# Mutating a nanobody against an ArsR-type protein from Kiloniella

The target is an HTH arsR-type domain-containing protein from Kiloniella.

Target sequence: MSNIFKTLGDEGRLRLCLCCFQNPCSVSELSEATGQSQSLTSHNLRHLRDARILVSKKVGRQVHYELADDHIRHVIADMAHHVLEVHD

Starting nanobody, numbered sequentially along the chain: QVQLVESGGGLVQAGGSLRLSCAASGYTDSIFAMGWFRQAPGKEREGVAAMFLHSGLTLYADSVKGRFTISRDKGKNTVYLQMDSLKPEDTATYYCAALDGGSPSLKFDQWGQGTQVTVSS

The predicted pose of the binder on its target:
Amino acid sequence: MSNIFKTLGDEGRLRLCLCCFQNPCSVSELSEATGQSQSLTSHNLRHLRDARILVSKKVGRQVHYELADDHIRHVIADMAHHVLEVHD
Amino acid sequence: QVQLVESGGGLVQAGGSLRLSCAASGYTDSIFAMGWFRQAPGKEREGVAAMFLHSGLTLYADSVKGRFTISRDKGKNTVYLQMDSLKPEDTATYYCAALDGGSPSLKFDQWGQGTQVTVSS
């Protein structure tokens, strides 16, 4: 459990998860959407996959990433909802 | 430098509807999310709804879920808040806000001037 939260405690990795919220995304799409380099994006995606926050799958000739399951989705959504309500 | 301009506020009877608009201009390419906040007199500002522009993920405060809908024009930097079944407790100044992609945290740090919504009983 703590490893998941440590992995999510990085701004760049959290932005990648938010981009993948509804649809699988390629490395190029995620790099473009977040403004991270492709190498940094791939590095962060590996960390997220190793923590089982994201899963990879092939879509045609490319690898795409998506949220691992609805539990991960609910955790991220609930924290985003909490931050929205508790605005300073 | 992003400028956010709200419109669509006004006076409406309880049970009525209003649609707010927020147009973003300037350096809009870095906007990661847009949202709506409100502040009633003597109360703290609270989040109402937000949309993450890349994924289309939407979030709502519990107090407005099922009554309010956030949406956007495809390919444009305009978001809307459709407010249905309005209640007197929805009376507030409504602010559009943006979350910059370069921000060191996931925090809304760009704000509009606000538009008044008054719901009479």

All structures and binding outcomes here are computational estimates, and none has been measured.

## 1. What does S55V do in CDR2?

S55V comes out behind the starting design in the prediction. The binder's S55 hydrogen-bonds to the backbone of target L18 and rests against C19, while its own backbone bonds to Q22. With valine, no reliable pose emerges. Valine has no hydroxyl to offer the L18 backbone, which may be the cost. The starting design remains the parent, the best design so far and the basis for the next round.

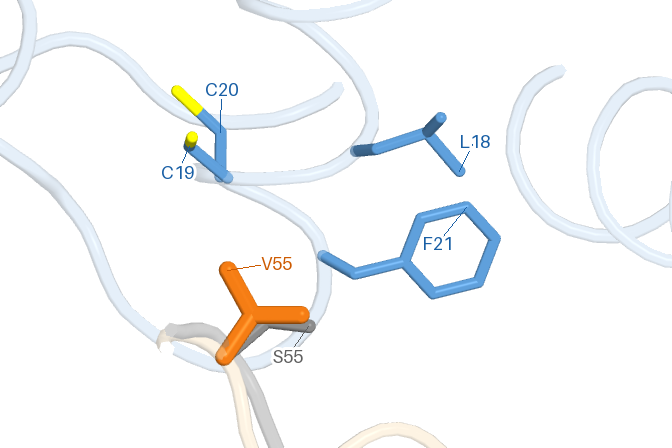
S55V overlaid on the parent's pose near target L18, C19 and F21, with the old side chain gray, the new one orange and target residues blue. Each close-up shows one of several predicted models, with close polar atoms joined by dashes; the text counts only contacts that most of the models share.

## 2. How does the binder respond to F32L+F108Y?

F32L+F108Y is a poorer predicted binder, and the parent stays. In CDR1, F32 lies against target R15, L18 and C19, whereas F108 in CDR3 has no consistent contact. The variant cannot be placed with confidence. Leucine may cover that helical patch less well than an aromatic ring, but the two mutations cannot be judged separately.

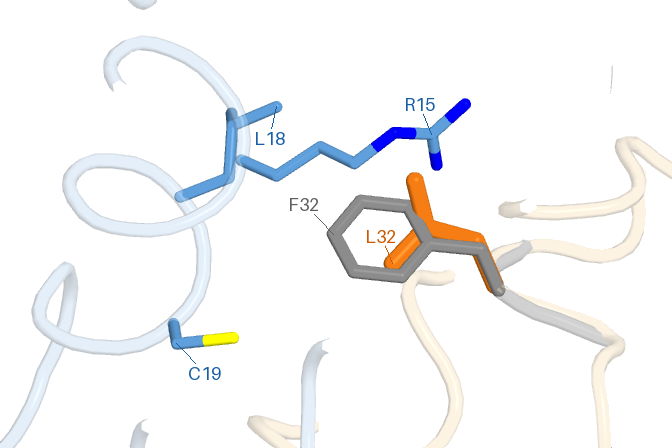
F32L overlaid on the parent's pose, beside target R15, L18 and C19.

## 3. What happens with G56P?

G56P is computed to be unfavorable and is dropped. The backbone of G56, in CDR2, hydrogen-bonds to target Q22, and the proline variant has no dependable pose. Proline lacks a backbone NH and restricts the turns a loop can make, either of which could disturb this contact.

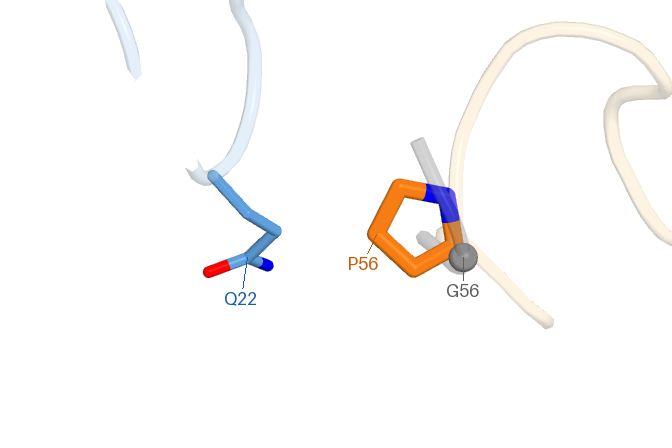
G56P beside target Q22.

## 4. What follows from F52L?

F52L comes out far ahead in the prediction and becomes the parent. This CDR2 position touches target L18 both before and after, but the pose shifts. Binder G47, in the framework, gains a backbone-to-backbone hydrogen bond with target E85, and binder L59 reaches V86. The smaller side chain plausibly lets the nanobody settle against the target's C-terminal tail, even though this brings binder E46 near the similarly charged D88.

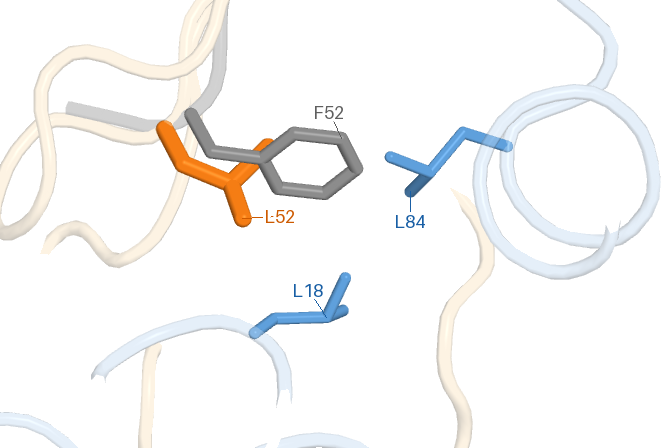
F52L with target L18 and L84.

## 5. What is the effect of L57F?

The prediction puts L57F behind the parent, so leucine stays. Either side chain at this CDR2 position packs against target F21. With phenylalanine, binder L59 gains contact with target L84, but binder S55 loses its contact with C19 and its backbone bond to Q22. The larger ring seems to nudge the neighboring part of the loop out of place.

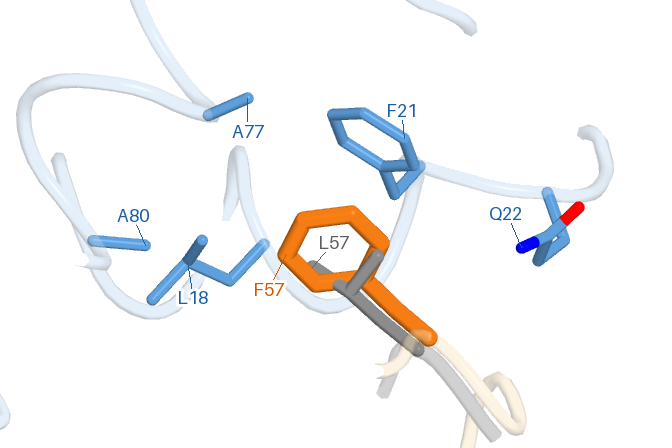
L57F among target L18, F21, Q22, A77 and A80.

## 6. How does S105Y fare in CDR3?

S105Y is a much poorer predicted binder and is set aside. In the parent, the backbone of S105 hydrogen-bonds to target E11 and R15, and with tyrosine the pose becomes uncertain. Tyrosine has the same backbone groups, so the likelier problem is fitting a bulky ring where the loop runs close to the target helix.

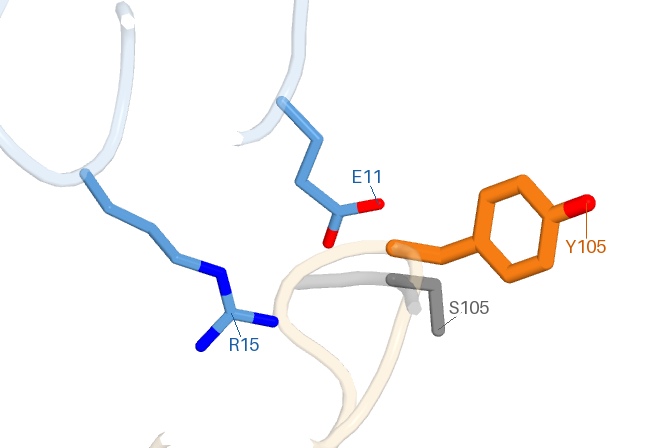
S105Y next to target E11 and R15.

## 7. What comes of S105Q+L106Q?

S105Q+L106Q falls far behind in the prediction, leaving the parent unchanged. Next to S105 and its backbone bonds, binder L106 packs against target E11, L14, R15 and V83, and its backbone bonds to E11. No trustworthy pose is found for the variant. Polar glutamine is probably a poor substitute against L14 and V83, although the larger side chain at 105 could also be responsible.

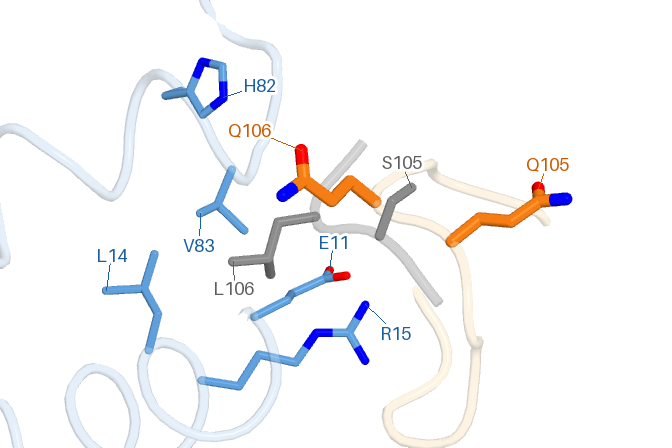
S105Q+L106Q with target E11, L14, R15 and V83.

## 8. What does F32W+H54I do across CDR1 and CDR2?

F32W+H54I is computed to be strongly unfavorable and is not kept. The parent's F32 covers target R15, L18 and C19, while H54 lies against C19 and A33. The variant has no convincing placement. Tryptophan may crowd the site, or isoleucine may fit poorly where the flat, polar histidine sat. This round cannot tell which.

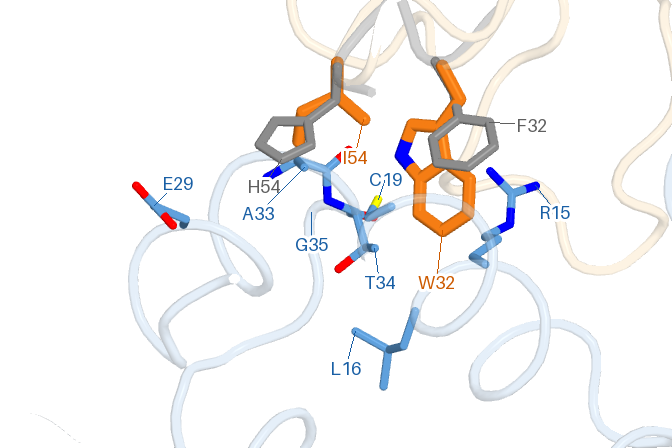
F32W+H54I overlaid on the parent's pose, near target R15, C19, E29 and A33.

## 9. What difference does L52I make?

L52I is a far better predicted binder and takes over as the parent. Isoleucine packs against target L18 just as leucine does, and the only other change is that binder D100 loses a backbone bond to R15. These contacts do not explain the gain. Branching closer to the backbone might improve the fit or steady CDR2, but that is conjecture.

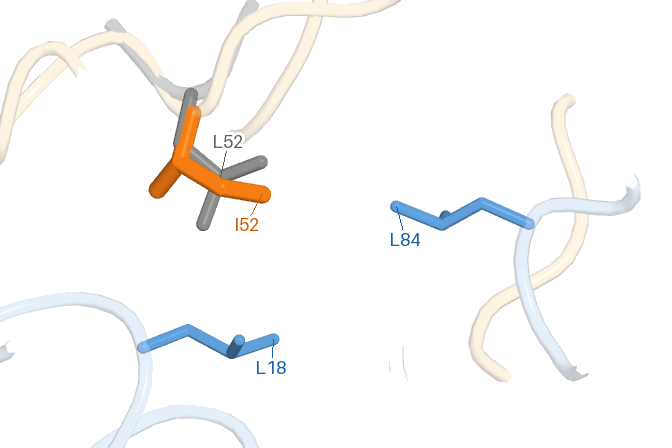
L52I with target L18 and L84.

## 10. How does CDR3 take L99N+G101I?

L99N+G101I comes out ahead in the prediction, and both mutations pass into the new parent. Binder L99 only grazes target R15 and L84, whereas asparagine hydrogen-bonds to R15. G101 merely brushes R15 and T34, whereas isoleucine packs against T34. Binder D100 also regains its backbone bond to R15, while L106 loses packing with E11 and R15. A polar partner for the arginine and added nonpolar surface at T34 could each help, and neither is tested alone.

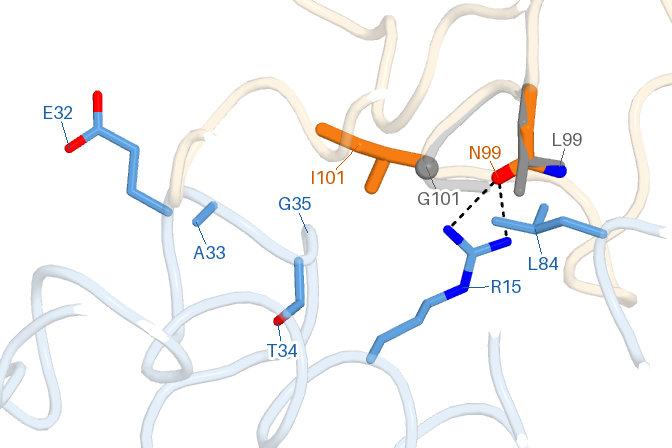
L99N+G101I near target R15, T34 and L84.

## 11. What does S105Y do in the current parent?

Here S105Y is computed to be strongly unfavorable, so serine is retained. This time a pose is available to inspect. The backbone bond from position 105 moves from target R15 to E11. Binder I101 gains contact with G35, and L106 gains R15 but loses V83 and L84. Tyrosine appears to displace CDR3 and draw L106 off those hydrophobic partners, consistent with the crowding suspected in round 6.

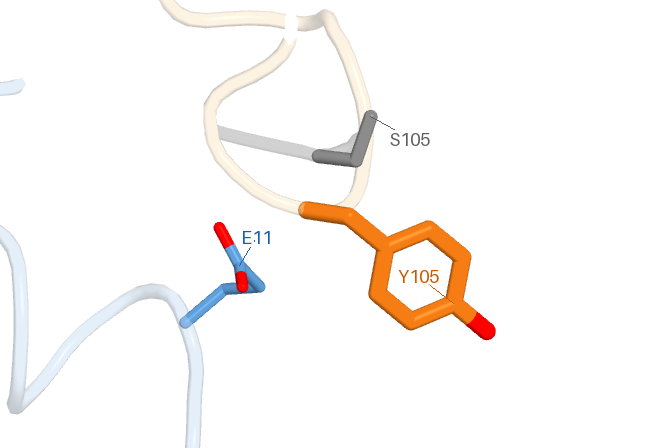
S105Y beside target E11.

## 12. What happens with S55K?

S55K is a poorer predicted binder than the parent and is discarded. Lysine forms a salt bridge with target E29 and a backbone-to-backbone bond with Q22, and binder G56 and L57 pick up contacts too. However, serine's bond to the L18 backbone and its packing on C19 disappear, as does the bond from binder D100 to R15. A salt bridge from a long, flexible side chain apparently does not make up for serine's close fit.

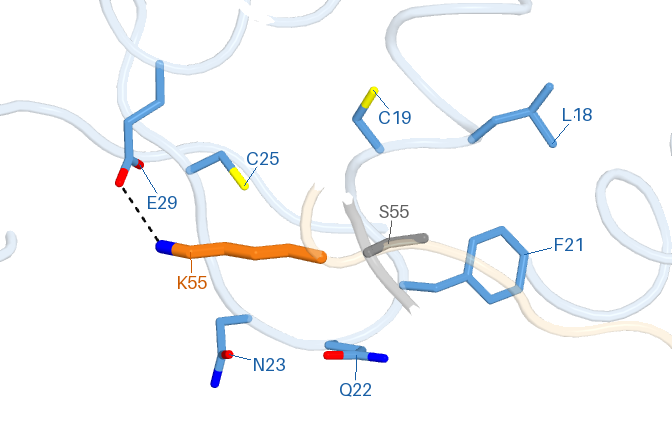
S55K among target L18, C19, Q22 and E29.

## 13. And what about S55R?

The prediction leaves S55R far behind, and the parent is unchanged. Arginine also forms a salt bridge with target E29, and it leans on Q22. Elsewhere, binder G56 and D62 gain backbone bonds and L106 reaches target L18. As with lysine, position 55 gives up its hold on L18 and C19, which again seems to outweigh the additions. The contacts do not show why arginine costs more.

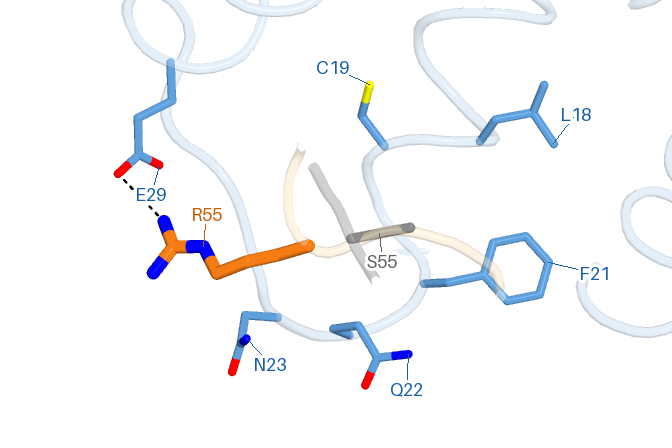
S55R among target L18, C19, Q22 and E29.

## 14. What is the result of H54E?

H54E is a much poorer predicted binder, so histidine stays in CDR2. In this parent, H54 packs against target C19, E29 and A33 and hydrogen-bonds to E29. Glutamate keeps C19 and A33 but loses E29 entirely. The likely reason is that a hydrogen-bond donor has been replaced by a negative charge facing another negative charge.

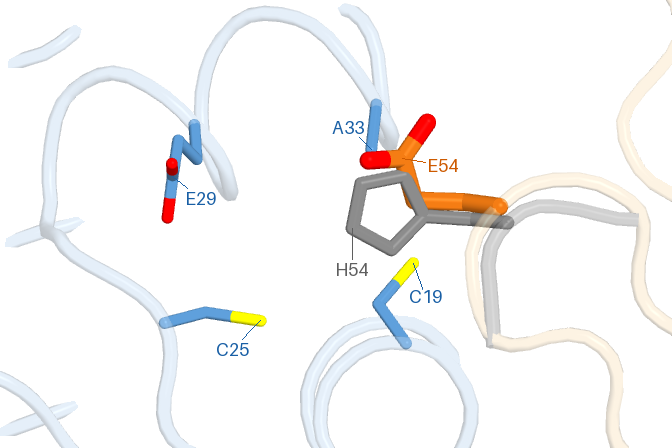
H54E with target C19, E29 and A33.

## 15. How does S55E compare with the parent?

S55E is computed to be highly unfavorable and is not carried forward. Serine's contacts with target L18 and C19 give way to a complex with no settled pose. Glutamate cannot donate a hydrogen bond to the L18 backbone and may be repelled by E29. Nonpolar, positive and negative replacements have all lost ground here, which points to serine's small size and hydroxyl.

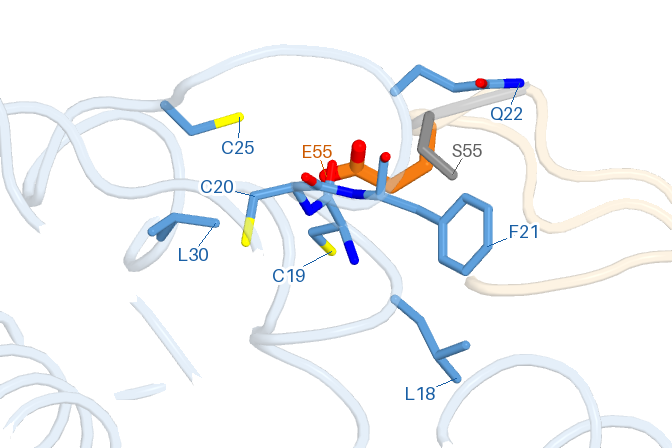
S55E overlaid on the parent's pose, near target L18, C19, F21 and Q22.

## 16. What does N99V+F108I do in CDR3?

N99V+F108I comes out far behind in the prediction, and the parent stands. Valine loses asparagine's hydrogen bond to target R15 and only skims R15 and L84, much as the original leucine did. F108, which in this parent packs against L84, becomes an isoleucine with no lasting contact, and binder L106 loses L84 as well. Binder I101 gains a backbone bond to R15. Either the lost side-chain bond or the lost packing could account for the drop.

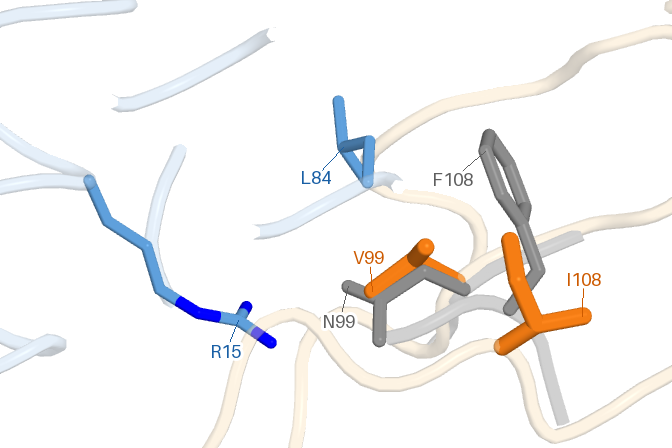
N99V+F108I with target R15 and L84.

## Which design is best overall?

The design from round 10 is the best. It carries F52I+L99N+G101I, has a confidently modelled interface, and is a far better predicted binder than the start.

Final sequence: QVQLVESGGGLVQAGGSLRLSCAASGYTDSIFAMGWFRQAPGKEREGVAAMILHSGLTLYADSVKGRFTISRDKGKNTVYLQMDSLKPEDTATYYCAANDIGSPSLKFDQWGQGTQVTVSS

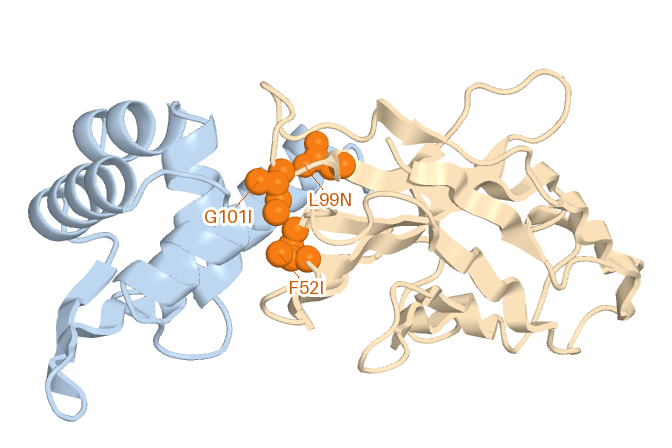
The whole final complex, with the target pale blue, the binder pale orange and side chains that differ from the start as orange spheres.

## What does this target want from a binder?

The predictions favor nonpolar side chains of the right size over the target's hydrophobic surface. The clearest case is binder position 52, against target L18, where isoleucine is preferred to leucine and leucine to phenylalanine. Leucine is favored over phenylalanine at 57, against target F21. The best design also keeps F32 on target R15, L18 and C19, L106 on L14, V83 and L84, and F108 on L84, though these were only changed in pairs. Binder L59 and the framework residues G47, D62 and S63 hold the target's C-terminal end and were not varied.

For polar contacts, the predictions favor a small serine at 55 to bond to the target's L18 backbone, glycine over proline at 56, and histidine at 54 facing E29. In CDR3, they favor N99 and I101 as a pair, meeting target R15 and T34, with serine at 105 and the loop's backbone bonded to R15 and E11.

They argue against bulk at 105, an aromatic ring at 52, a negative charge at 54 or 55, and trading S55 for a salt bridge to target E29.